Nanobody design against the transcriptional regulator YbaQ

The target is YbaQ, a helix-turn-helix transcriptional regulator from Sulfurospirillum diekertiae, and the sequence used may be one domain of it. The site spans several helices and their adjoining loops, mixing hydrophobic and charged side chains.

Target sequence: MKMMHREPTHPGVFLEEDYFKPLGLTHEEAAKLLGIDISMLEALLQKELRVSQELAMRLERVFKTEWEFWVNAQRAYDVWRQNQINTNTKV

Starting nanobody, 117 residues: EVQLVESGGGLVQTGGSLRLSCTASGSISDLILMGWYRQVPGTQYELVAGIFSNGYKKYEDSVKGRFTISRDNAKNTLYLQMNSLKPEDTGMYYCAGFLARIRSLSWGQGTQVTVSS

This is the structural model for those sequences.
Amino acid sequence: MKMMHREPTHPGVFLEEDYFKPLGLTHEEAAKLLGIDISMLEALLQKELRVSQELAMRLERVFKTEWEFWVNAQRAYDVWRQNQINTNTKV
Amino acid sequence: EVQLVESGGGLVQTGGSLRLSCTASGSISDLILMGWYRQVPGTQYELVAGIFSNGYKKYEDSVKGRFTISRDNAKNTLYLQMNSLKPEDTGMYYCAGFLARIRSLSWGQGTQVTVSS
């Protein structure tokens, strides 16, 4: 009934806004730096891919932000998304 | 805290060369990129050349083949070899470092490059 929570920032949004844009990285360049397929990167940026611990460790190696930050951001998004699903099934 | 000290600017004729250097000190363990930016007319700065902590190098299209970026990791010093300089390369060149903990650039004071025709 009351406003629950606003959508937490997905890890993909952090990547695009706080890293790729200020660093001038195209998605192709970023995928090469991370050693992942560009389709995988684009899925992450569209919030369609979860950050695994393995991906989080790649992000730490390239971008120097601890892997825990990425996993925690994903967890916050997952909790929020599950709450949205639960709310939508309460009719 | 990060400090960036650049040098090597100056006046040079068209077709000449300059070598810029920049030393980073302070809390630099989370530097992702060190690079050279120059001011584009208006309010925007553009990356001229940068080197990431993993060794990946990025160049603006207009300087490819003329400028070479390199880094001495032991001294945390970045170099930009600028060859075949053109009057269009004239400007203030800033050394900058991207710090992961603040997700932003830290800037040096700048060094002037002037290319005469």

Residues are numbered sequentially along each chain, with no antibody numbering scheme. All structures and effects on binding here are computational predictions, not measurements. Each step edits the template, meaning the best design so far, and is compared with it. Edited residues always belong to the nanobody.

1. Methionine goes in place of Ile32 (CDR1), tyrosine in place of Ser53 (CDR2) and glycine in place of Arg103 (CDR3). Ile32 rests on target Phe63 and Lys64, Ser53 grazes target Val62 and Lys64, and Arg103 lies against target Asp18, Tyr19 and Phe69, forming a salt bridge with the aspartate. The variant is predicted to bind more weakly and is dropped. Its pose is uncertain, and the lost salt bridge is only one possible cause.

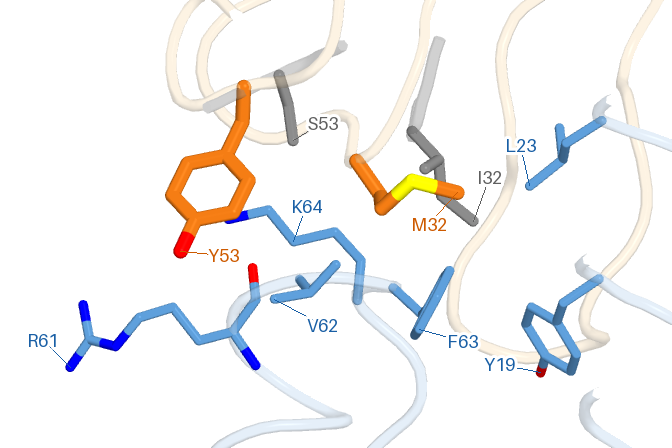
Methionine in place of Ile32 and tyrosine in place of Ser53 near target Val62, Phe63 and Lys64, with old side chains gray, new ones orange and target residues blue. Dashes in these pictures mark polar contacts in a single prediction; the discussion ignores those that don't recur across predictions.

2. Phenylalanine goes in place of Tyr56 in CDR2, which hydrogen-bonds to target Glu29 and leans on target Leu33. Predicted binding is essentially unchanged, and the template stays. The new ring keeps the leucine contact but has no hydroxyl for the hydrogen bond, which suggests that this bond adds little.

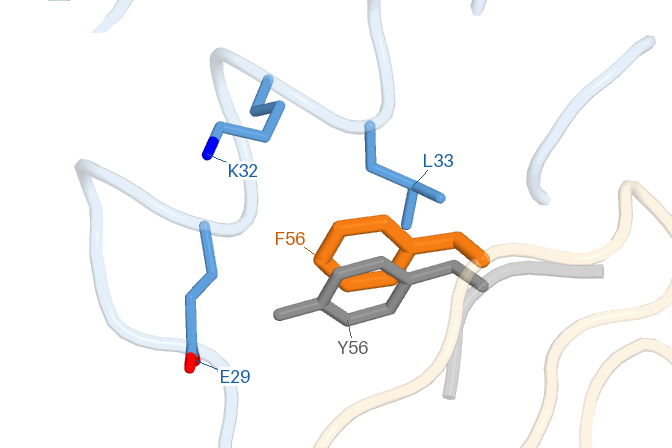
Phenylalanine in place of Tyr56, with target Glu29, Lys32 and Leu33.

3. This step puts alanine in place of Lys57 (CDR2) and serine in place of both Ala100 and Arg101 (CDR3). Only Ala100 has a steady contact, with target Lys64. Computed binding stays about level, so the edits are not kept. Ser100 retains that contact and adds a hydrogen bond to the backbone of target Phe63, while the other positions remain unengaged. A new hydrogen bond may only repay the cost of taking its polar groups out of water.

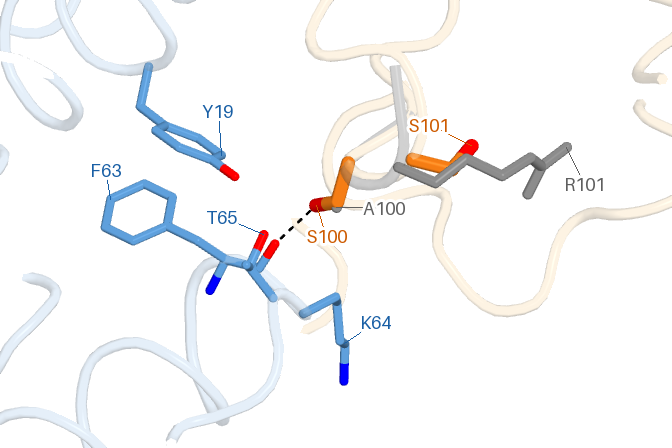
Serine in place of Ala100 and Arg101, near target Phe63, Lys64 and Thr65.

4. The edit is tyrosine in place of Arg103, the CDR3 residue that pairs with target Asp18 and touches target Tyr19 and Phe69. It is expected to hurt and is set aside. No reliable pose emerges. Tyrosine could in principle pack against the aromatic rings but carries no positive charge, so the pairing with Asp18 probably matters.

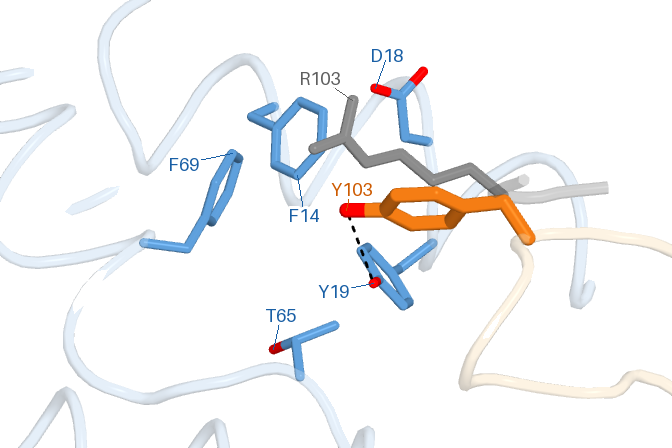
Tyrosine in place of Arg103, with target Asp18, Tyr19 and Phe69.

5. Glutamate goes in place of Tyr56, whose partners are target Glu29 and Leu33. Predicted binding is about the same, and tyrosine stays. An acid beside Glu29 might be expected to repel it, but the variant cannot be placed with confidence. The result is therefore unexplained and only weak evidence of tolerance.

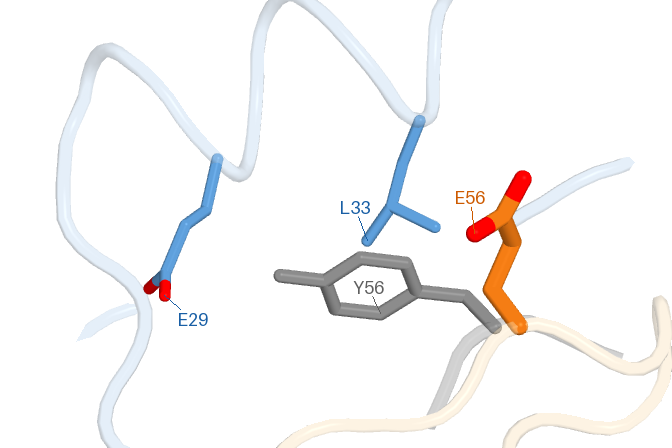
Glutamate in place of Tyr56, beside target Glu29 and Leu33.

6. Glutamine goes in place of Phe52 (CDR2), and histidine in place of both Tyr56 and Phe98 (CDR3). Phe52 covers target Leu23 and Leu25, Tyr56 meets target Glu29 and Leu33, and Phe98 sits on target Tyr19, Pro22 and Leu23. Computed binding goes down, and the template is retained. There is no dependable pose. More polar side chains plausibly suit this greasy patch poorly, though no single edit can be blamed.

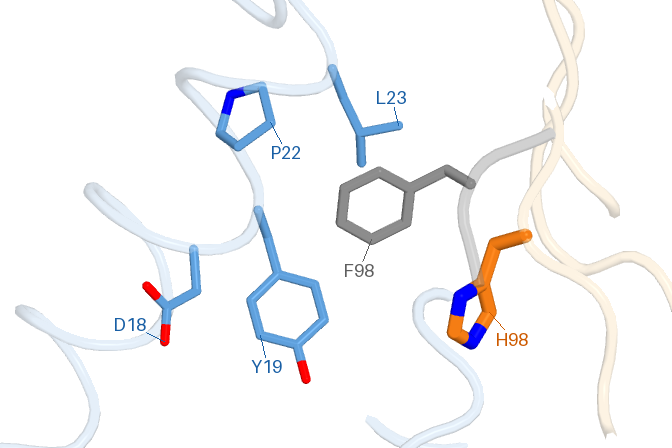
Histidine in place of Phe98, overlaid on the template's pose near target Tyr19, Pro22 and Leu23.

7. Valine goes in place of Asn54, a CDR2 residue that only brushes target Leu33. The variant is predicted to bind much more tightly and becomes the template. Val54 packs against target Arg61 and Val62. Elsewhere, nanobody Ile32 gains contact with target Leu23, while nanobody Phe98 loses target Tyr19. The likely reason for the gain is that a compact hydrophobic side chain fits against Val62 and the carbon stem of Arg61, where the polar amide contributed little.

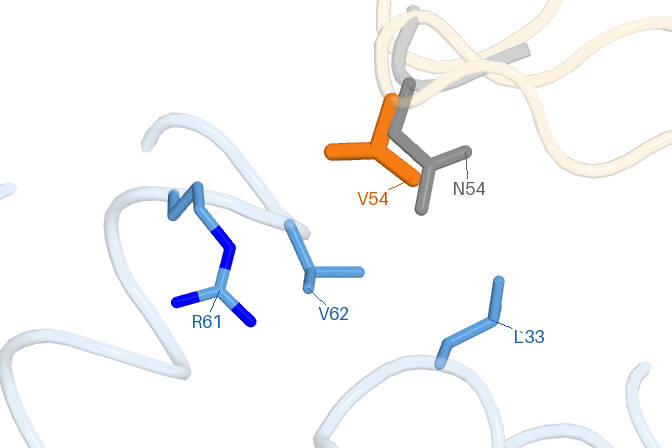
Valine in place of Asn54, with target Leu33, Arg61 and Val62.

8. Leucine goes in place of Lys58 in CDR2. The lysine lies along target Glu29, forms a salt bridge with it and hydrogen-bonds to the backbone of target Gly24. Predicted binding is sharply reduced, and the edit is discarded. Leu58 touches target Leu25 and Glu29 but makes neither polar link. The nanobody also loses the Tyr56 hydrogen bond and the Ile32 contact with target Leu23, while its Ser29 gains a backbone hydrogen bond to target Lys64 and its Phe98 regains target Tyr19. These new contacts apparently cannot replace a charged amine serving both an acid and a backbone carbonyl.

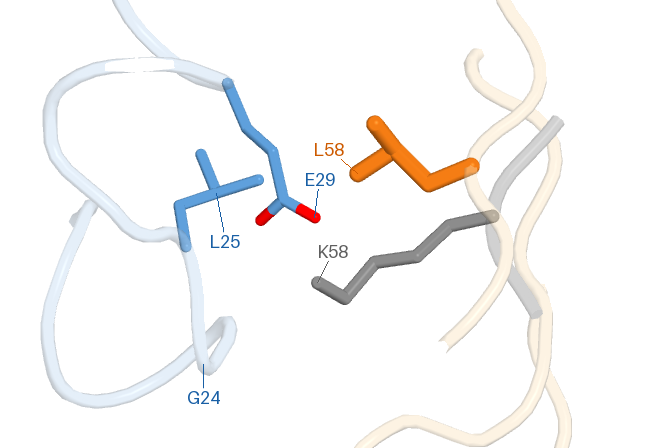
Leucine in place of Lys58, with target Gly24, Leu25 and Glu29.

9. The edits are alanine in place of Ser53, serine in place of Tyr56 and histidine in place of Phe98. Ser53 skims target Arg61, Val62 and Lys64, Tyr56 engages target Glu29 and Leu33, and Phe98 rests on target Pro22 and Leu23. Computed binding goes down steeply, so the template stands. Ala53 packs on Lys64, but Ser56 hardly reaches Leu33, His98 keeps only Leu23, and nanobody Phe52 slips off that same leucine. Thinner hydrophobic packing overall is a plausible cause.

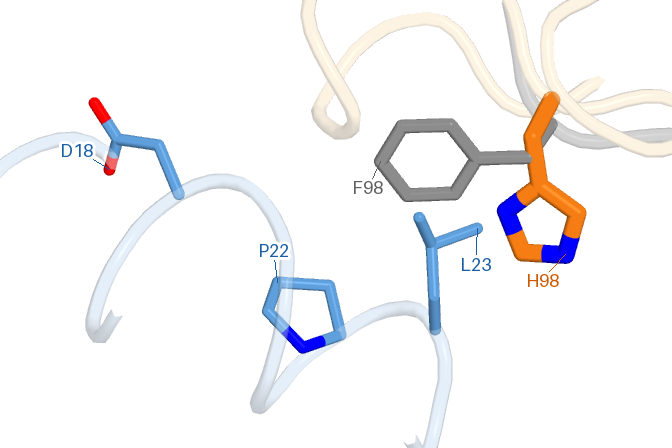
Histidine in place of Phe98, with target Asp18, Pro22 and Leu23.

10. Valine goes in place of the nanobody's own Leu33 (CDR1), and threonine in place of both Ser53 and Tyr56. The leucine contacts target Leu23, the serine grazes target Arg61, Val62 and Lys64, and the tyrosine meets target Glu29 and Leu33. The combination is expected to hurt considerably and is not kept. Its pose is unresolved. The shorter side chains at 33 and 56 may fall short of their partners, but the effects cannot be separated.

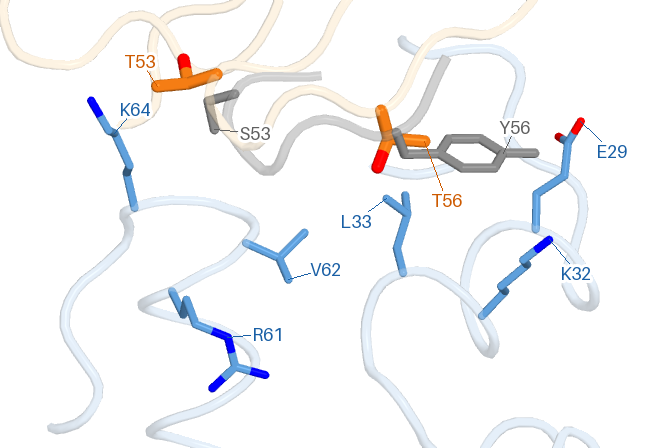
Threonine in place of Tyr56 and Ser53, near target Glu29, Leu33, Val62 and Lys64.

11. This step puts proline in place of Phe52, tryptophan in place of Phe98 and asparagine in place of Arg103. In this template Phe52 spans target Leu23, Leu25 and Leu33, Phe98 covers target Pro22 and Leu23, and Arg103 touches target Tyr19 and pairs with target Asp18. The variant is predicted to bind far more weakly and is dropped. No trustworthy pose is found. Proline could distort CDR2, tryptophan could crowd its site, and asparagine cannot form the salt bridge.

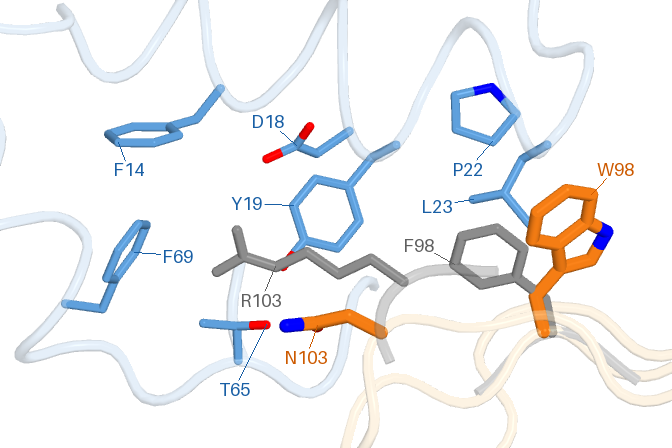
Asparagine in place of Arg103 and tryptophan in place of Phe98, overlaid on the template's pose near target Asp18, Tyr19, Pro22 and Leu23.

12. Arginine goes in place of Ser53, glutamate in place of Tyr56 and leucine in place of Phe98. The serine lightly touches target Arg61, Val62 and Lys64, the tyrosine contacts target Glu29 and Leu33, and the phenylalanine lies on target Pro22 and Leu23. Predicted binding is greatly reduced, and the template stays. The pose is uncertain, but Arg53 would bring positive charge near Arg61 and Lys64, and Leu98 offers less surface than a ring. Glu56 alone made little difference in step 5, though on an earlier template and with a doubtful pose.

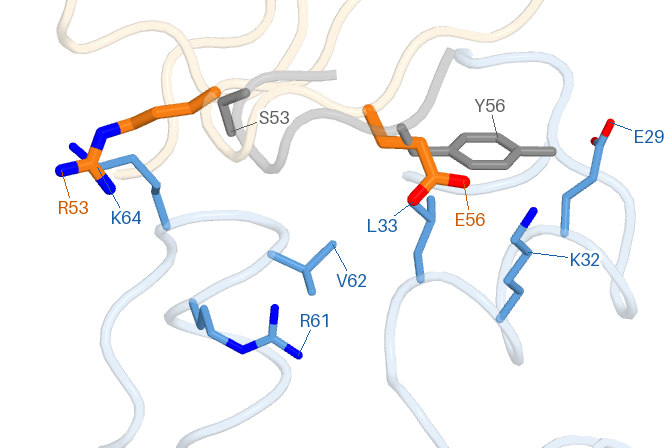
Glutamate in place of Tyr56 and arginine in place of Ser53, near target Glu29, Leu33, Arg61 and Lys64.

13. Tryptophan goes in place of Phe52, leucine in place of Tyr56 and serine in place of Arg103. The old residues contact, respectively, the target's Leu23, Leu25 and Leu33, its Glu29 and Leu33, and its Asp18 and Tyr19. Computed binding goes down by a wide margin, and the edits are discarded. The complex cannot be modelled confidently. Losing the Asp18 salt bridge may again contribute, so this does not show that tryptophan itself is too large.

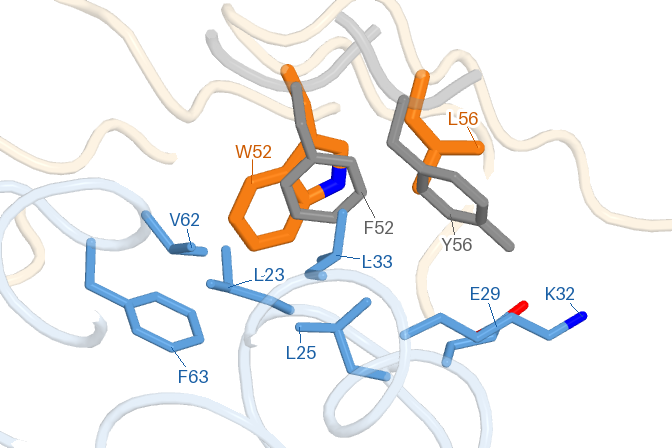
Tryptophan in place of Phe52 and leucine in place of Tyr56, with target Leu23, Leu25, Glu29 and Leu33.

14. The edit is alanine in place of Phe52, whose ring lies across target Leu23, Leu25 and Leu33. It is expected to hurt badly, and phenylalanine stays. Although no reliable pose results, this edit isolates the position. A methyl group probably leaves uncovered the leucine cluster that the ring buries.

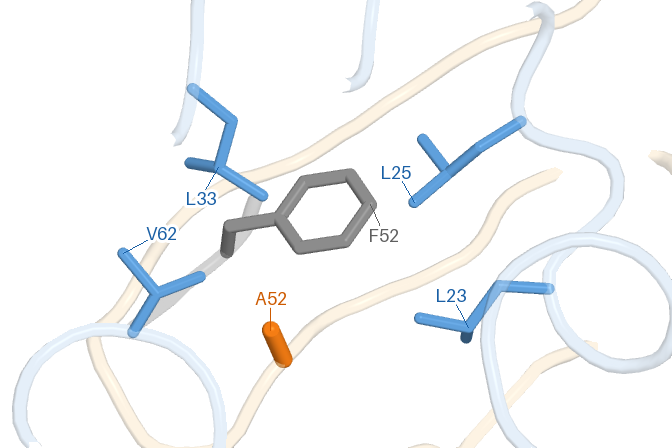
Alanine in place of Phe52, with target Leu23, Leu25, Leu33 and Val62.

15. Valine goes in place of Ile32, methionine in place of nanobody Leu33 and threonine in place of Ile102 (CDR3). Ile32 touches target Tyr19, Leu23, Phe63 and Lys64, nanobody Leu33 touches target Leu23, and Ile102 has no lasting contact. Predicted binding is improved, and all three edits enter the template. Val32 keeps its partners except Tyr19, which nanobody Phe98 now picks up. Met33 stays on Leu23, and Thr102 remains unengaged. A smaller residue beside a more flexible one may let the patch settle better, but the contacts do not clearly explain the gain.

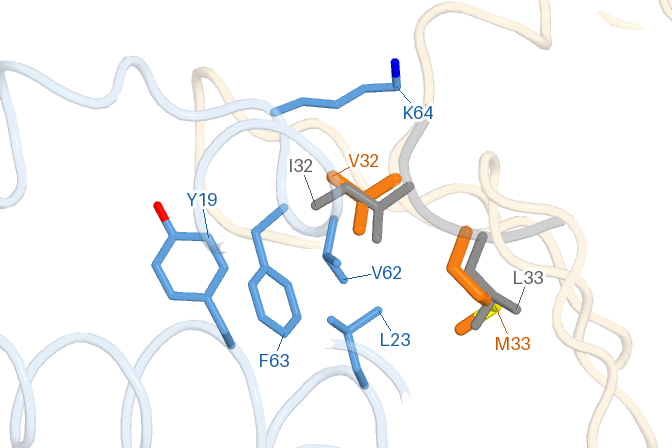
Valine in place of Ile32 and methionine in place of nanobody Leu33, near target Tyr19, Leu23, Phe63 and Lys64.

16. Serine goes in place of Asp30 (CDR1), aspartate in place of Ser53 and phenylalanine in place of Leu105 (CDR3). The old contacts are all faint: Asp30 with target Lys64, Ser53 with target Val62 and Lys64, and Leu105 with target Pro22. The variant is predicted to bind more tightly and becomes the template. Asp53 packs against Lys64 and forms a salt bridge with it, while Ser30 only grazes that lysine and Phe105 brushes target Pro22 and Leu23. Moving the negative charge to where it can pair with Lys64 is a plausible explanation, although no variant tests it alone.

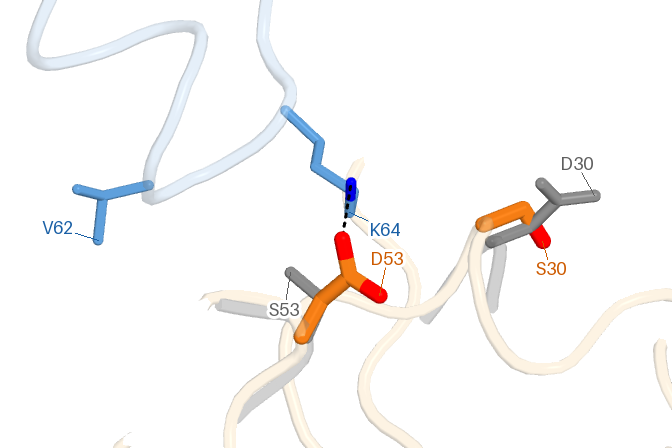
Aspartate in place of Ser53 and serine in place of Asp30, with target Val62 and Lys64.

The best design overall is the product of step 16, carrying Ser30, Val32, Met33, Asp53, Val54, Thr102 and Phe105. It is predicted to bind much more tightly than the starting nanobody, and its interface is modelled with confidence.

Final sequence: EVQLVESGGGLVQTGGSLRLSCTASGSISSLVMMGWYRQVPGTQYELVAGIFDVGYKKYEDSVKGRFTISRDNAKNTLYLQMNSLKPEDTGMYYCAGFLARTRSFSWGQGTQVTVSS

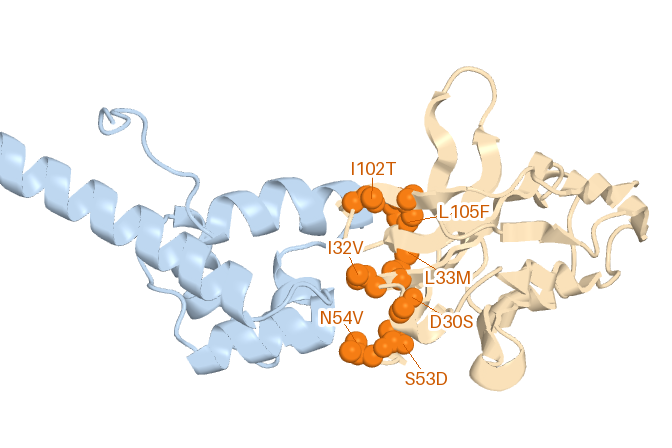
The whole final complex, with the target pale blue, the nanobody pale orange and side chains that differ from the start as orange spheres.

Against this target, the predictions favor a hydrophobic center bordered by matched charges. The center needs a large nonpolar side chain like nanobody Phe52 over target Leu23, Leu25 and Leu33, and gains from a compact one like Val54 beside target Arg61. Nanobody Phe98 covers target Tyr19, Pro22 and Leu23, with Val32 against target Phe63 and Met33 against target Leu23, though these positions were only edited in combination.

At the border, the predictions favor nanobody Lys58 facing target Glu29 and the Gly24 backbone, and Arg103 facing target Asp18. An aspartate at nanobody position 53, opposite target Lys64, also looks favorable, on less direct evidence. The Tyr56 hydroxyl appears dispensable, and an extra hydrogen bond from position 100 brings no evident benefit. The edits to avoid are shrinking Phe52 and removing the positive charge at 58 or 103. Polar residues at 98 and arginine at 53 are also suspect, but neither was tested alone.